# Fitting a helical minibinder to a fungal profilin

A tryptophan, with its broad indole ring, sits on a β-strand of our target, a profilin from the fungal family Trichocomaceae. Facing it is a 65-residue binder with three helices. Every structure here is a model, and every verdict on binding comes from computation rather than experiment.

Target sequence: MSWDGYLSQHIVGSGLVDQAILIDQSGQSVWGKASDVELTPEEMNKIAFAFNDPTAAQESGITVGGKKYFFGWIDEPADKIPVLFCAMGKEGIIAAKCTSSILVSHFPDTVPANRAVTLITQQAKYLIDNNL

Starting binder: SEEEEFRELMVELFFVMVELGPEEEMVRLYREILRLIERNPSFRKHERDARSIFRQYMKLKKAAQ

Folding the sequences together gives this model.
């Protein structure tokens, strides 16, 4: 199964997020995506860097696909998996830092945010279990 | 669980800030979060996040006047 296929079937197919993109852990390349989401190199690098030092994200927010989201926090809802949470209105961005990758997703305002967080955390565990 | 309850409060606080909701609700949620942190020190790592959200709300509310 391709990365695009995986993201479409297991992540967007859940109905809890409507966009997903998988990037390398340093924020330099895209492994795959589900939906029309595009990340610029600057957007990818800033997402990856926020896991190291969230100061800039806290001050200026996180941009995904040209849209700016307020930065919330980075938390570890399960066993040391860093999960970044951002929002604009009641929609938002959830990103999880895996071993070799970062899983970035968008949840719509029709989905309870904590349900989307649970899904993304579960999928990050799957990727980590496979050294990805 | 108490962790899920705490996270729900943090999300609610954040959404009130992002949507620029009622100040009374922002203050109530912030006080509730601080109370839970005092009762359970494991939540203390999030005190800075909650304070940052509260300060951002006050800045945005002032700018909207």
């Amino acid at each position: 199964m391709s990365w695009d296929g995986y993201l479409s079937q297991h992540i967007v197919g859940s109905g809890l997020v409507d966009q997903a993109i998988l990037i390398d852990q340093s924020g330099q390349s895209v492994w795959g995506k589900a939906s029309d989401v595009e990340l610029t190199p600057e957007e990818m690098n800033k997402i990856a860097f926020a896991f190291n030092d969230p100061t800039a994200a806290q001050e200026s927010g996180i941009t995904v696909g040209g849209k700016k989201y307020f930065f919330g926090w980075i938390d570890e809802p399960a066993d040391k998996i860093p999960v970044l949470f951002c929002a604009m209105g009641k929609e938002g961005i959830i990103a999880a830092k895996c071993t070799s990758s970062i899983l970035v997703s968008h949840f719509p305002d029709t989905v309870p945010a904590n349900r989307a967080v649970t899904l993304i955390t579960q999928q990050a565990k799957y990727l980590i279990d496979n050294n990805l | 669980s108490e962790e899920e309850e705490f996270r729900e409060l943090m999300v609610e606080l954040f959404f009130v800030m992002v949507e620029l909701g009622p100040e009374e609700e922002m203050v109530r949620l912030y006080r509730e979060i601080l109370r839970l942190i005092e009762r359970n020190p494991s939540f203390r790592k999030h005190e800075r996040d909650a304070r940052s959200i509260f300060r951002q709300y006050m800045k945005l509310k002032k700018a909207a006047q």

That tryptophan is profilin's W73. Replacements are always in the binder, and each trial is made on and compared with the parent sequence, the best design so far.

## Trial 1

Q: What does R7Y+M10D+F15Q do to helix 1?

A: It is predicted to be strongly deleterious, leaving no reliable pose. In the parent sequence, R7 forms a salt bridge with profilin's D75, M10 lies against W73, and F15 meets F85, A87, K90 and A113. Polar groups probably suit these greasy contacts poorly, though no single replacement can be blamed.

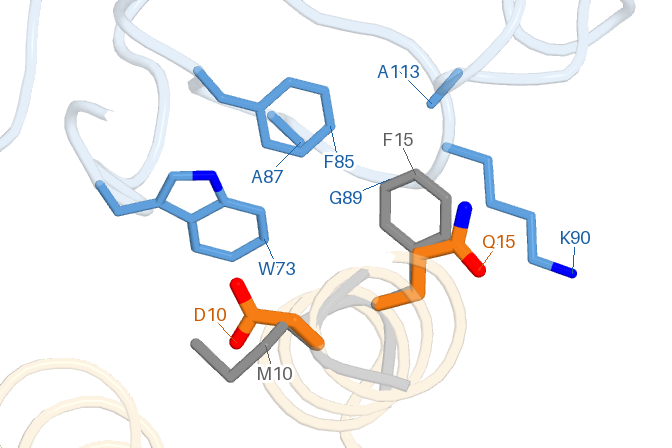
F15Q and M10D laid onto the parent's pose near profilin's W73, F85 and K90, with old side chains gray, new ones orange and target residues blue. Only one of the repeated predictions is pictured each time, with dashes for its possible hydrogen bonds; only those that persist from model to model count as bonds in the text.

## Trial 2

Q: How does F14E+F15D fare in the same helix?

A: It comes out far behind in the prediction, without a dependable pose. F14 normally covers profilin's F70 to W73 and F85 to A87, with F15 alongside. Burying carboxylates there would mean stripping away their water with little in return.

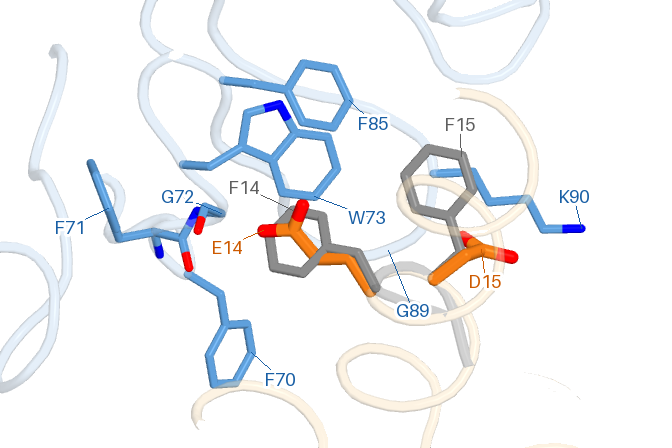
F14E and F15D laid onto the parent's pose beside profilin's F70, W73, F85 and K90.

## Trial 3

Q: What about M26A, in helix 2?

A: M26A is predicted to be deleterious. Neither side chain holds a steady contact with the target, and the binder's K45 even gains a salt bridge to profilin's D75. The contacts don't explain the loss; methionine may support the binder's own fold.

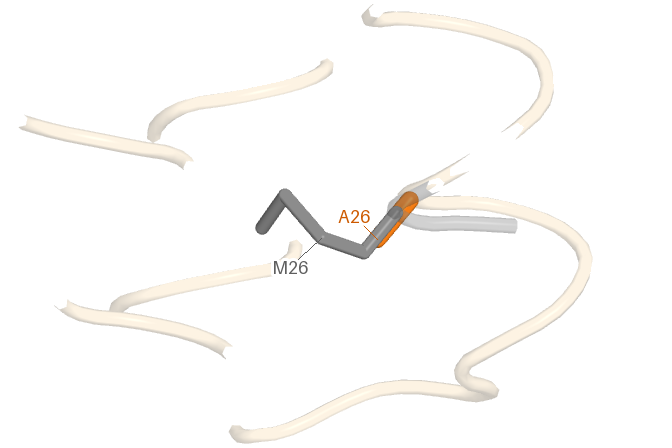
M26A, with no target residue close enough to draw.

## Trial 4

Q: What follows from D49Q, in helix 3?

A: The variant falls far behind in the prediction. D49 rests against profilin's W73, whereas the glutamine version cannot be placed with confidence. Glutamine is longer and uncharged, and either difference could matter.

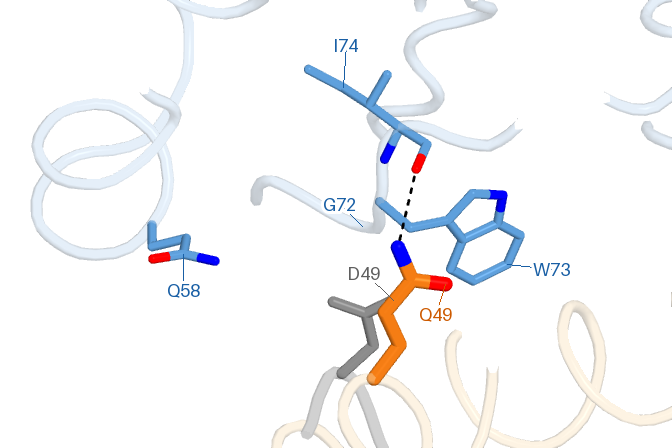
D49Q near profilin's Q58, G72, W73 and I74.

## Trial 5

Q: How does E32R+H46Y+S52N perform across helices 2 and 3?

A: It is predicted to be beneficial and becomes the parent sequence. Like H46, Y46 hydrogen-bonds to profilin's D75, but it also reaches W73 and bonds to the backbone of E76. N52 only grazes the target's Q58, and R32 has no lasting contact. Tyrosine's ring and hydroxyl offer a plausible explanation, but its share is not isolated.

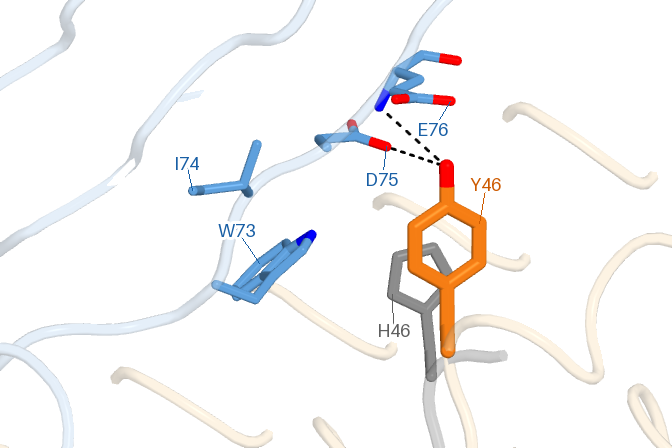
H46Y beside profilin's W73, I74, D75 and E76.

## Trial 6

Q: What happens with E19D+K45H, in helices 1 and 3?

A: The prediction puts it far behind, with no trustworthy pose. In the parent sequence, E19 leans on profilin's K90 and K45 forms a salt bridge with E76. Aspartate shortens the reach and histidine is mostly uncharged, so either could be responsible.

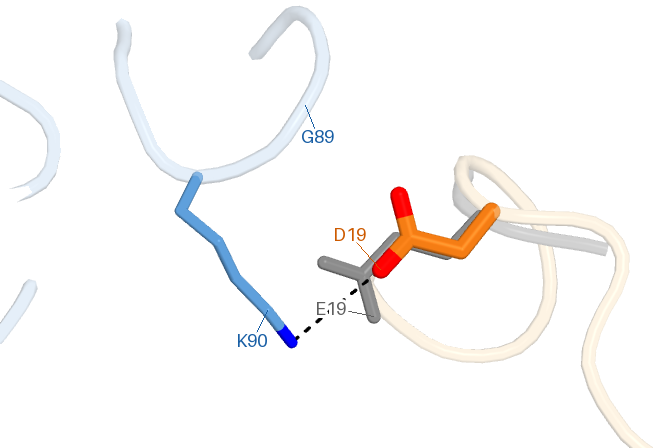
E19D near profilin's G89 and K90.

## Trial 7

Q: What does D49G+N52P+L60I do to helix 3?

A: This set is predicted to be severely deleterious, and the pose becomes uncertain. The original residues touch profilin's W73, Q58 (lightly) and F70, respectively. Glycine and proline both tend to destabilize helices, so the damage may extend to the fold.

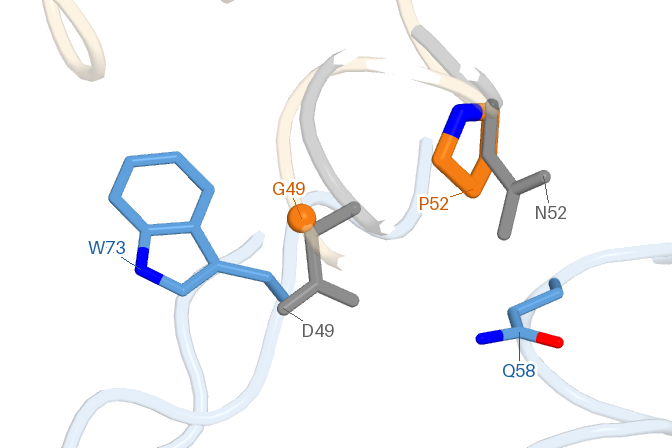
D49G and N52P laid onto the parent's pose near profilin's Q58 and W73.

## Trial 8

Q: Where does F14K+F15H+E19S land?

A: Far behind in the prediction, with no convincing pose. The two helix 1 phenylalanines cover profilin's strand surface, F15 now also reaching F107, while E19 meets K90. Together with trial 2, this suggests that the patch resists charged or polar substitutes of either sign.

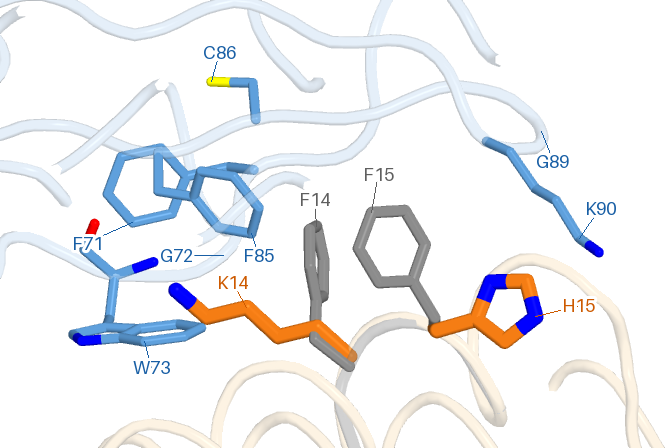
F14K and F15H laid onto the parent's pose by profilin's F71, W73, F85 and K90.

## Trial 9

Q: And F15N+L60I, in helices 1 and 3?

A: The pair is predicted to be strongly deleterious, with no secure placement. Asparagine is too small and polar to mimic F15 against profilin's F85, F107 and A113, while isoleucine reshapes the side chain that meets F70. Either may contribute.

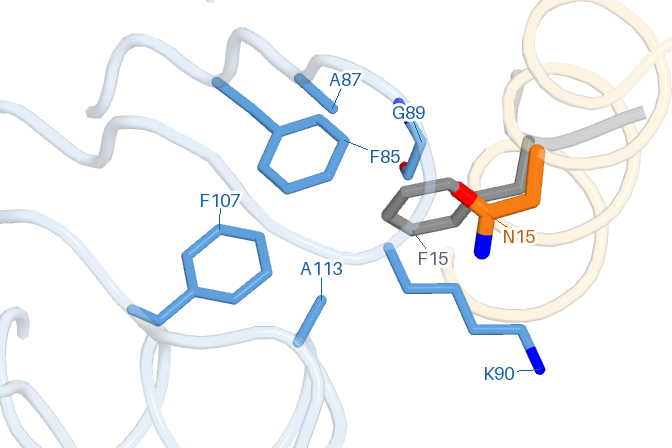
F15N among profilin's F85, A87, K90, F107 and A113.

## Trial 10

Q: What is the effect of Q56R, in helix 3?

A: It is predicted to be neutral, so the parent sequence stays. Arginine lies against profilin's F70, which glutamine only brushed. However, the binder's L60 loses F70, and Y46 loses W73 and its bond to E76. Gains and losses may simply cancel.

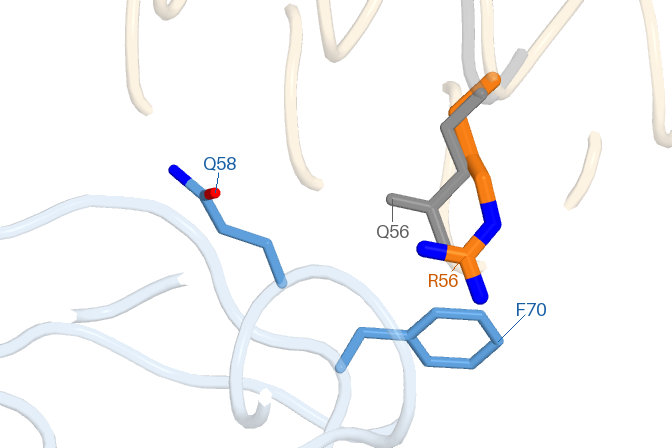
Q56R near profilin's Q58 and F70.

## Trial 11

Q: What does V11I change in helix 1?

A: V11I comes out ahead in the prediction and is carried forward. In the parent sequence, valine touches only profilin's W73; isoleucine adds F85, A113 and N114. The extra carbon seems to fill space between the target's strands and helix, although the binder's I53 slips off W73.

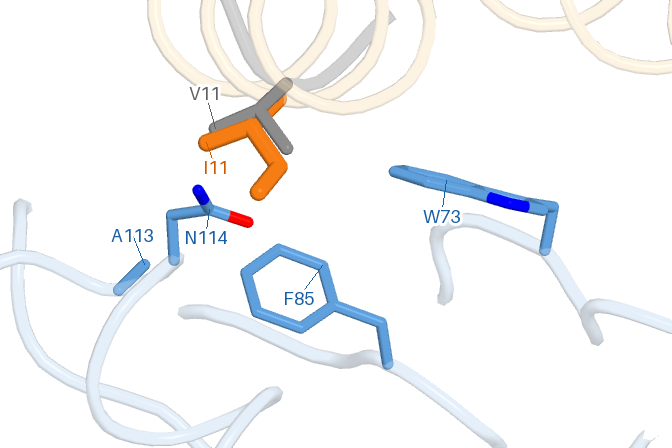
V11I beside profilin's W73, F85, A113 and N114.

## Trial 12

Q: How does R7M+V18I fare, also in helix 1?

A: It is predicted to be heavily deleterious, and no reliable pose emerges. R7 had been lying against profilin's V117, and V18 against F70, M88 and G89. Losing the charge or crowding valine's niche could each explain this.

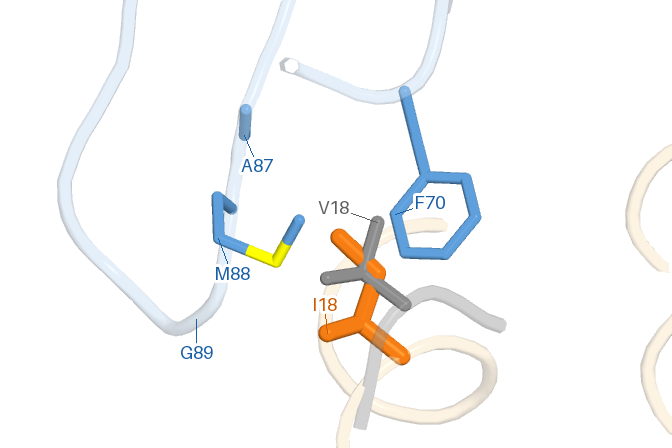
V18I near profilin's F70, A87, M88 and G89.

## Trial 13

Q: What if K45E reverses a charge in helix 3?

A: The design drops far behind in the prediction. K45 only skims profilin's E76 in this parent sequence; glutamate makes no steady contact, and the binder's Y46 loses W73. Repulsion from the acidic D75 and E76 is a likely cause.

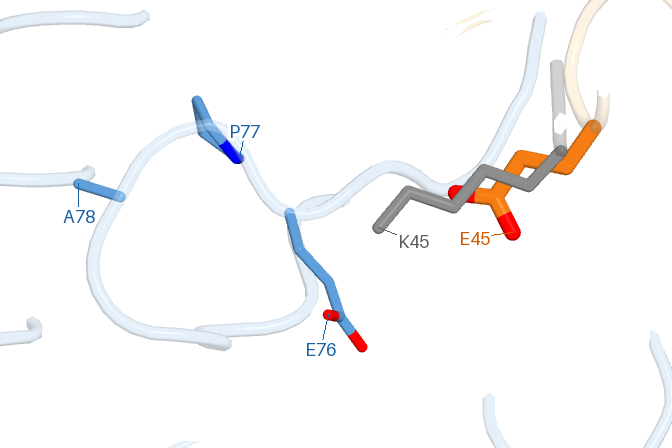
K45E near profilin's E76, P77 and A78.

## Trial 14

Q: What does E3N do at the start of helix 1?

A: E3N is predicted to be beneficial and joins the parent sequence. Neither residue steadily touches the target, and the binder's Y46 packs less against profilin's D75. A negative charge is removed, but the contacts leave the gain unexplained.

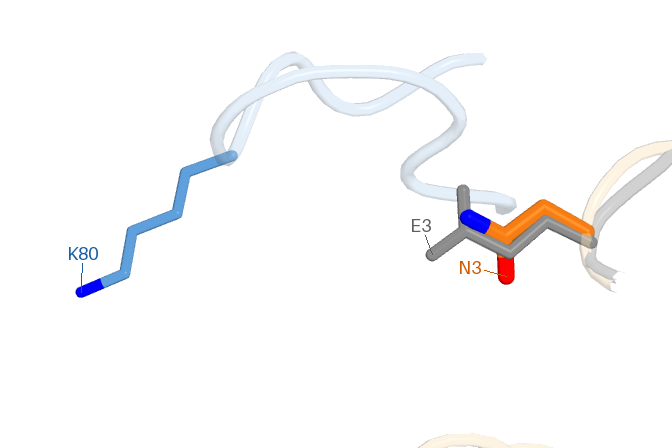
E3N with profilin's K80.

## Trial 15

Q: How does Q56R fare with V11I and E3N in place?

A: This time it is predicted to be deleterious. Glutamine brushes profilin's F70, and arginine makes only glancing contact with Q58, F70 and F71. Meanwhile, the binder's E8, F15 and M17 lose packing on N114, G89 and F70, respectively. A replacement's effect can evidently depend on its background.

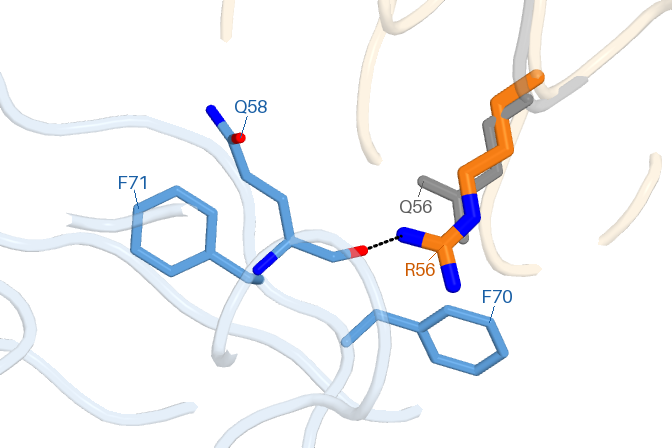
Q56R near profilin's Q58, F70 and F71.

## Trial 16

Q: What comes of E8M+F14N+K45Y, across helices 1 and 3?

A: It finishes far behind in the prediction. M8 still touches profilin's N114 but lacks E8's hydrogen bond. N14 retains only F85 from the phenylalanine's wide footprint. Y45 trades the E76 salt bridge for packing and backbone hydrogen bonds at I74 and E76. The missing ring is a leading suspect, though not a proven one.

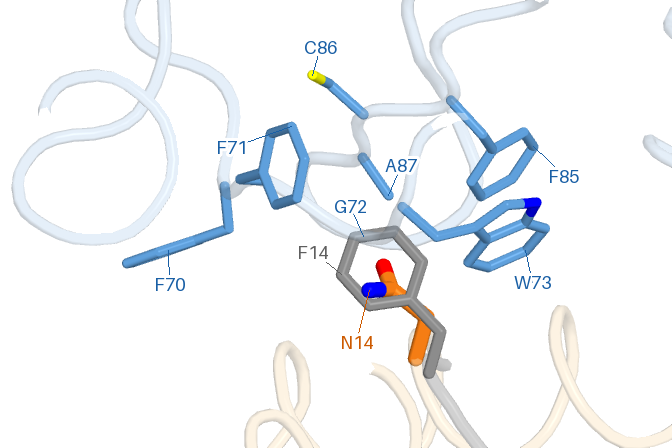
F14N facing profilin's F70 to W73 and F85 to A87.

## Trial 17

Q: What about M17A+E19N, in helix 1?

A: The pair comes out ahead in the prediction and becomes the parent sequence. A17 gives up methionine's contact with profilin's F70. N19 exchanges the K90 salt bridge for packing and a backbone hydrogen bond at G89. A short amide may suit this loop, and alanine favors helices, but their contributions cannot be separated.

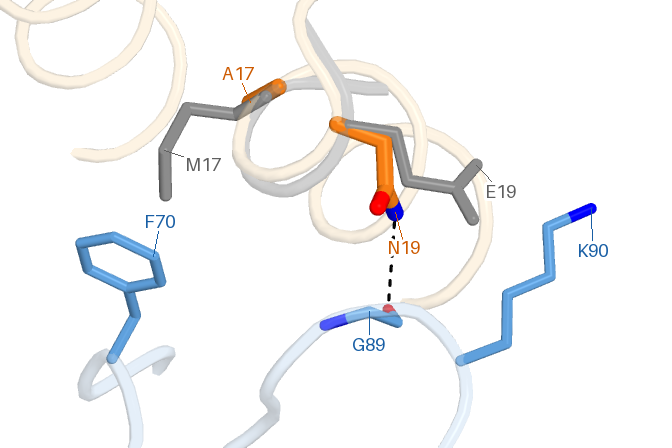
E19N and M17A near profilin's F70, G89 and K90.

## Trial 18

Q: What happens when D49E lengthens the acid in helix 3?

A: The replacement is predicted to be strongly deleterious. Glutamate still touches profilin's W73, but the binder's K45 loses its E76 salt bridge, and Y46 loses W73 and its hydrogen bond to D75. Since the charge is unchanged and glutamine also fared badly, side-chain length probably matters.

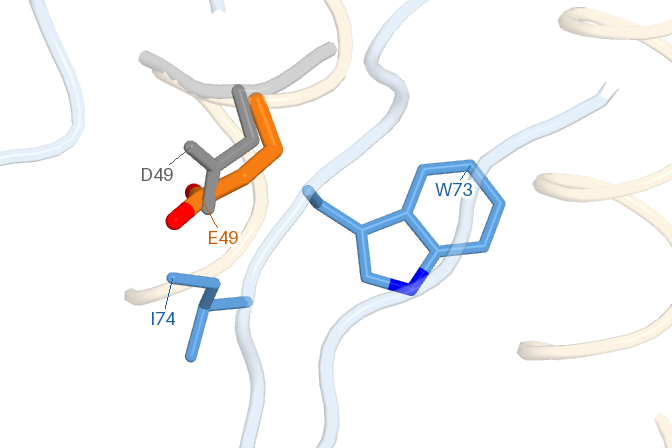
D49E beside profilin's W73 and I74.

## Trial 19

Q: How does Y46F+D49K perform in the same helix?

A: It comes out far behind in the prediction. F46 packs against profilin's W73 and D75, but the hydrogen bonds to D75 and E76 are gone. K49 leaves W73 to bond with the G72 backbone, and the binder's K45 loses its salt bridge. Either the missing hydroxyl or the longer side chain at 49 could be at fault.

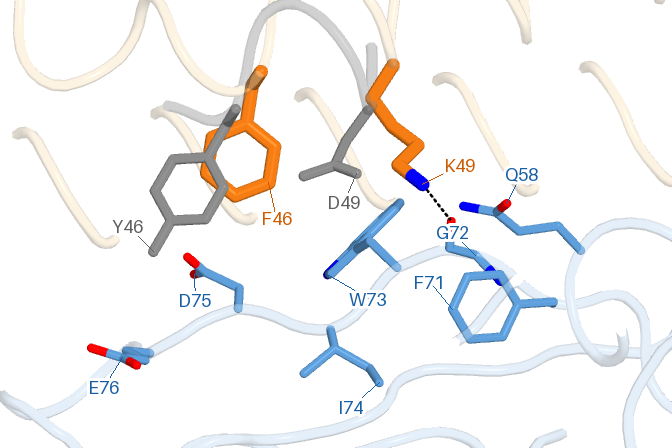
Y46F and D49K along profilin's F71 to E76.

## What this profilin wants

The best design comes from trial 17 and carries E3N+V11I+M17A+E19N+E32R+H46Y+S52N. It comes out far ahead of the start in the prediction, with a confidently modelled interface.

Final binder: SENEEFRELMIELFFVAVNLGPEEEMVRLYRRILRLIERNPSFRKYERDARNIFRQYMKLKKAAQ

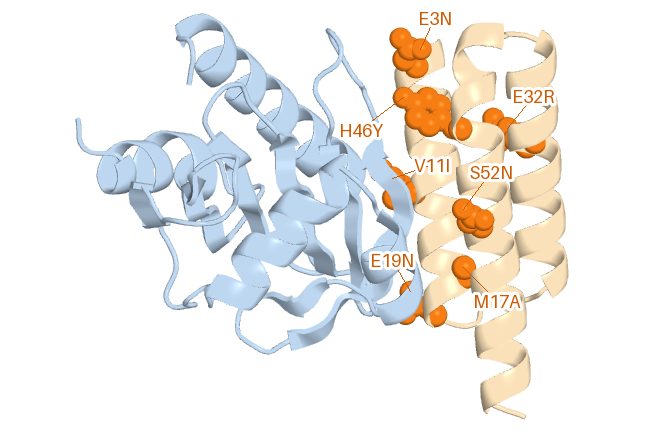
The final complex, with profilin pale blue, the binder pale orange and side chains that differ from the start as orange spheres.

The predictions favor a hydrophobic face on binder helix 1. F14 spans profilin's strands, F15 reaches F107 and A113, and M10 and V18 cover W73 and F70. At position 11, isoleucine is preferred to valine. Every variant that made 14 or 15 polar or charged fell far behind, though always with other replacements present.

Around that core, the models favor polar partners: binder R7 for profilin's T118, E8 for N114 and N19 for the G89 backbone. On helix 3, they favor a positive K45 and a hydrogen-bonding aromatic Y46 facing the acidic D75 and E76. The short D49 joins I53 against W73, while L60 meets F70.

The predictions argue against an acid at 45, longer side chains at 49, arginine at 56 and trimming M26 to alanine, even though that methionine has no steady contact with the target.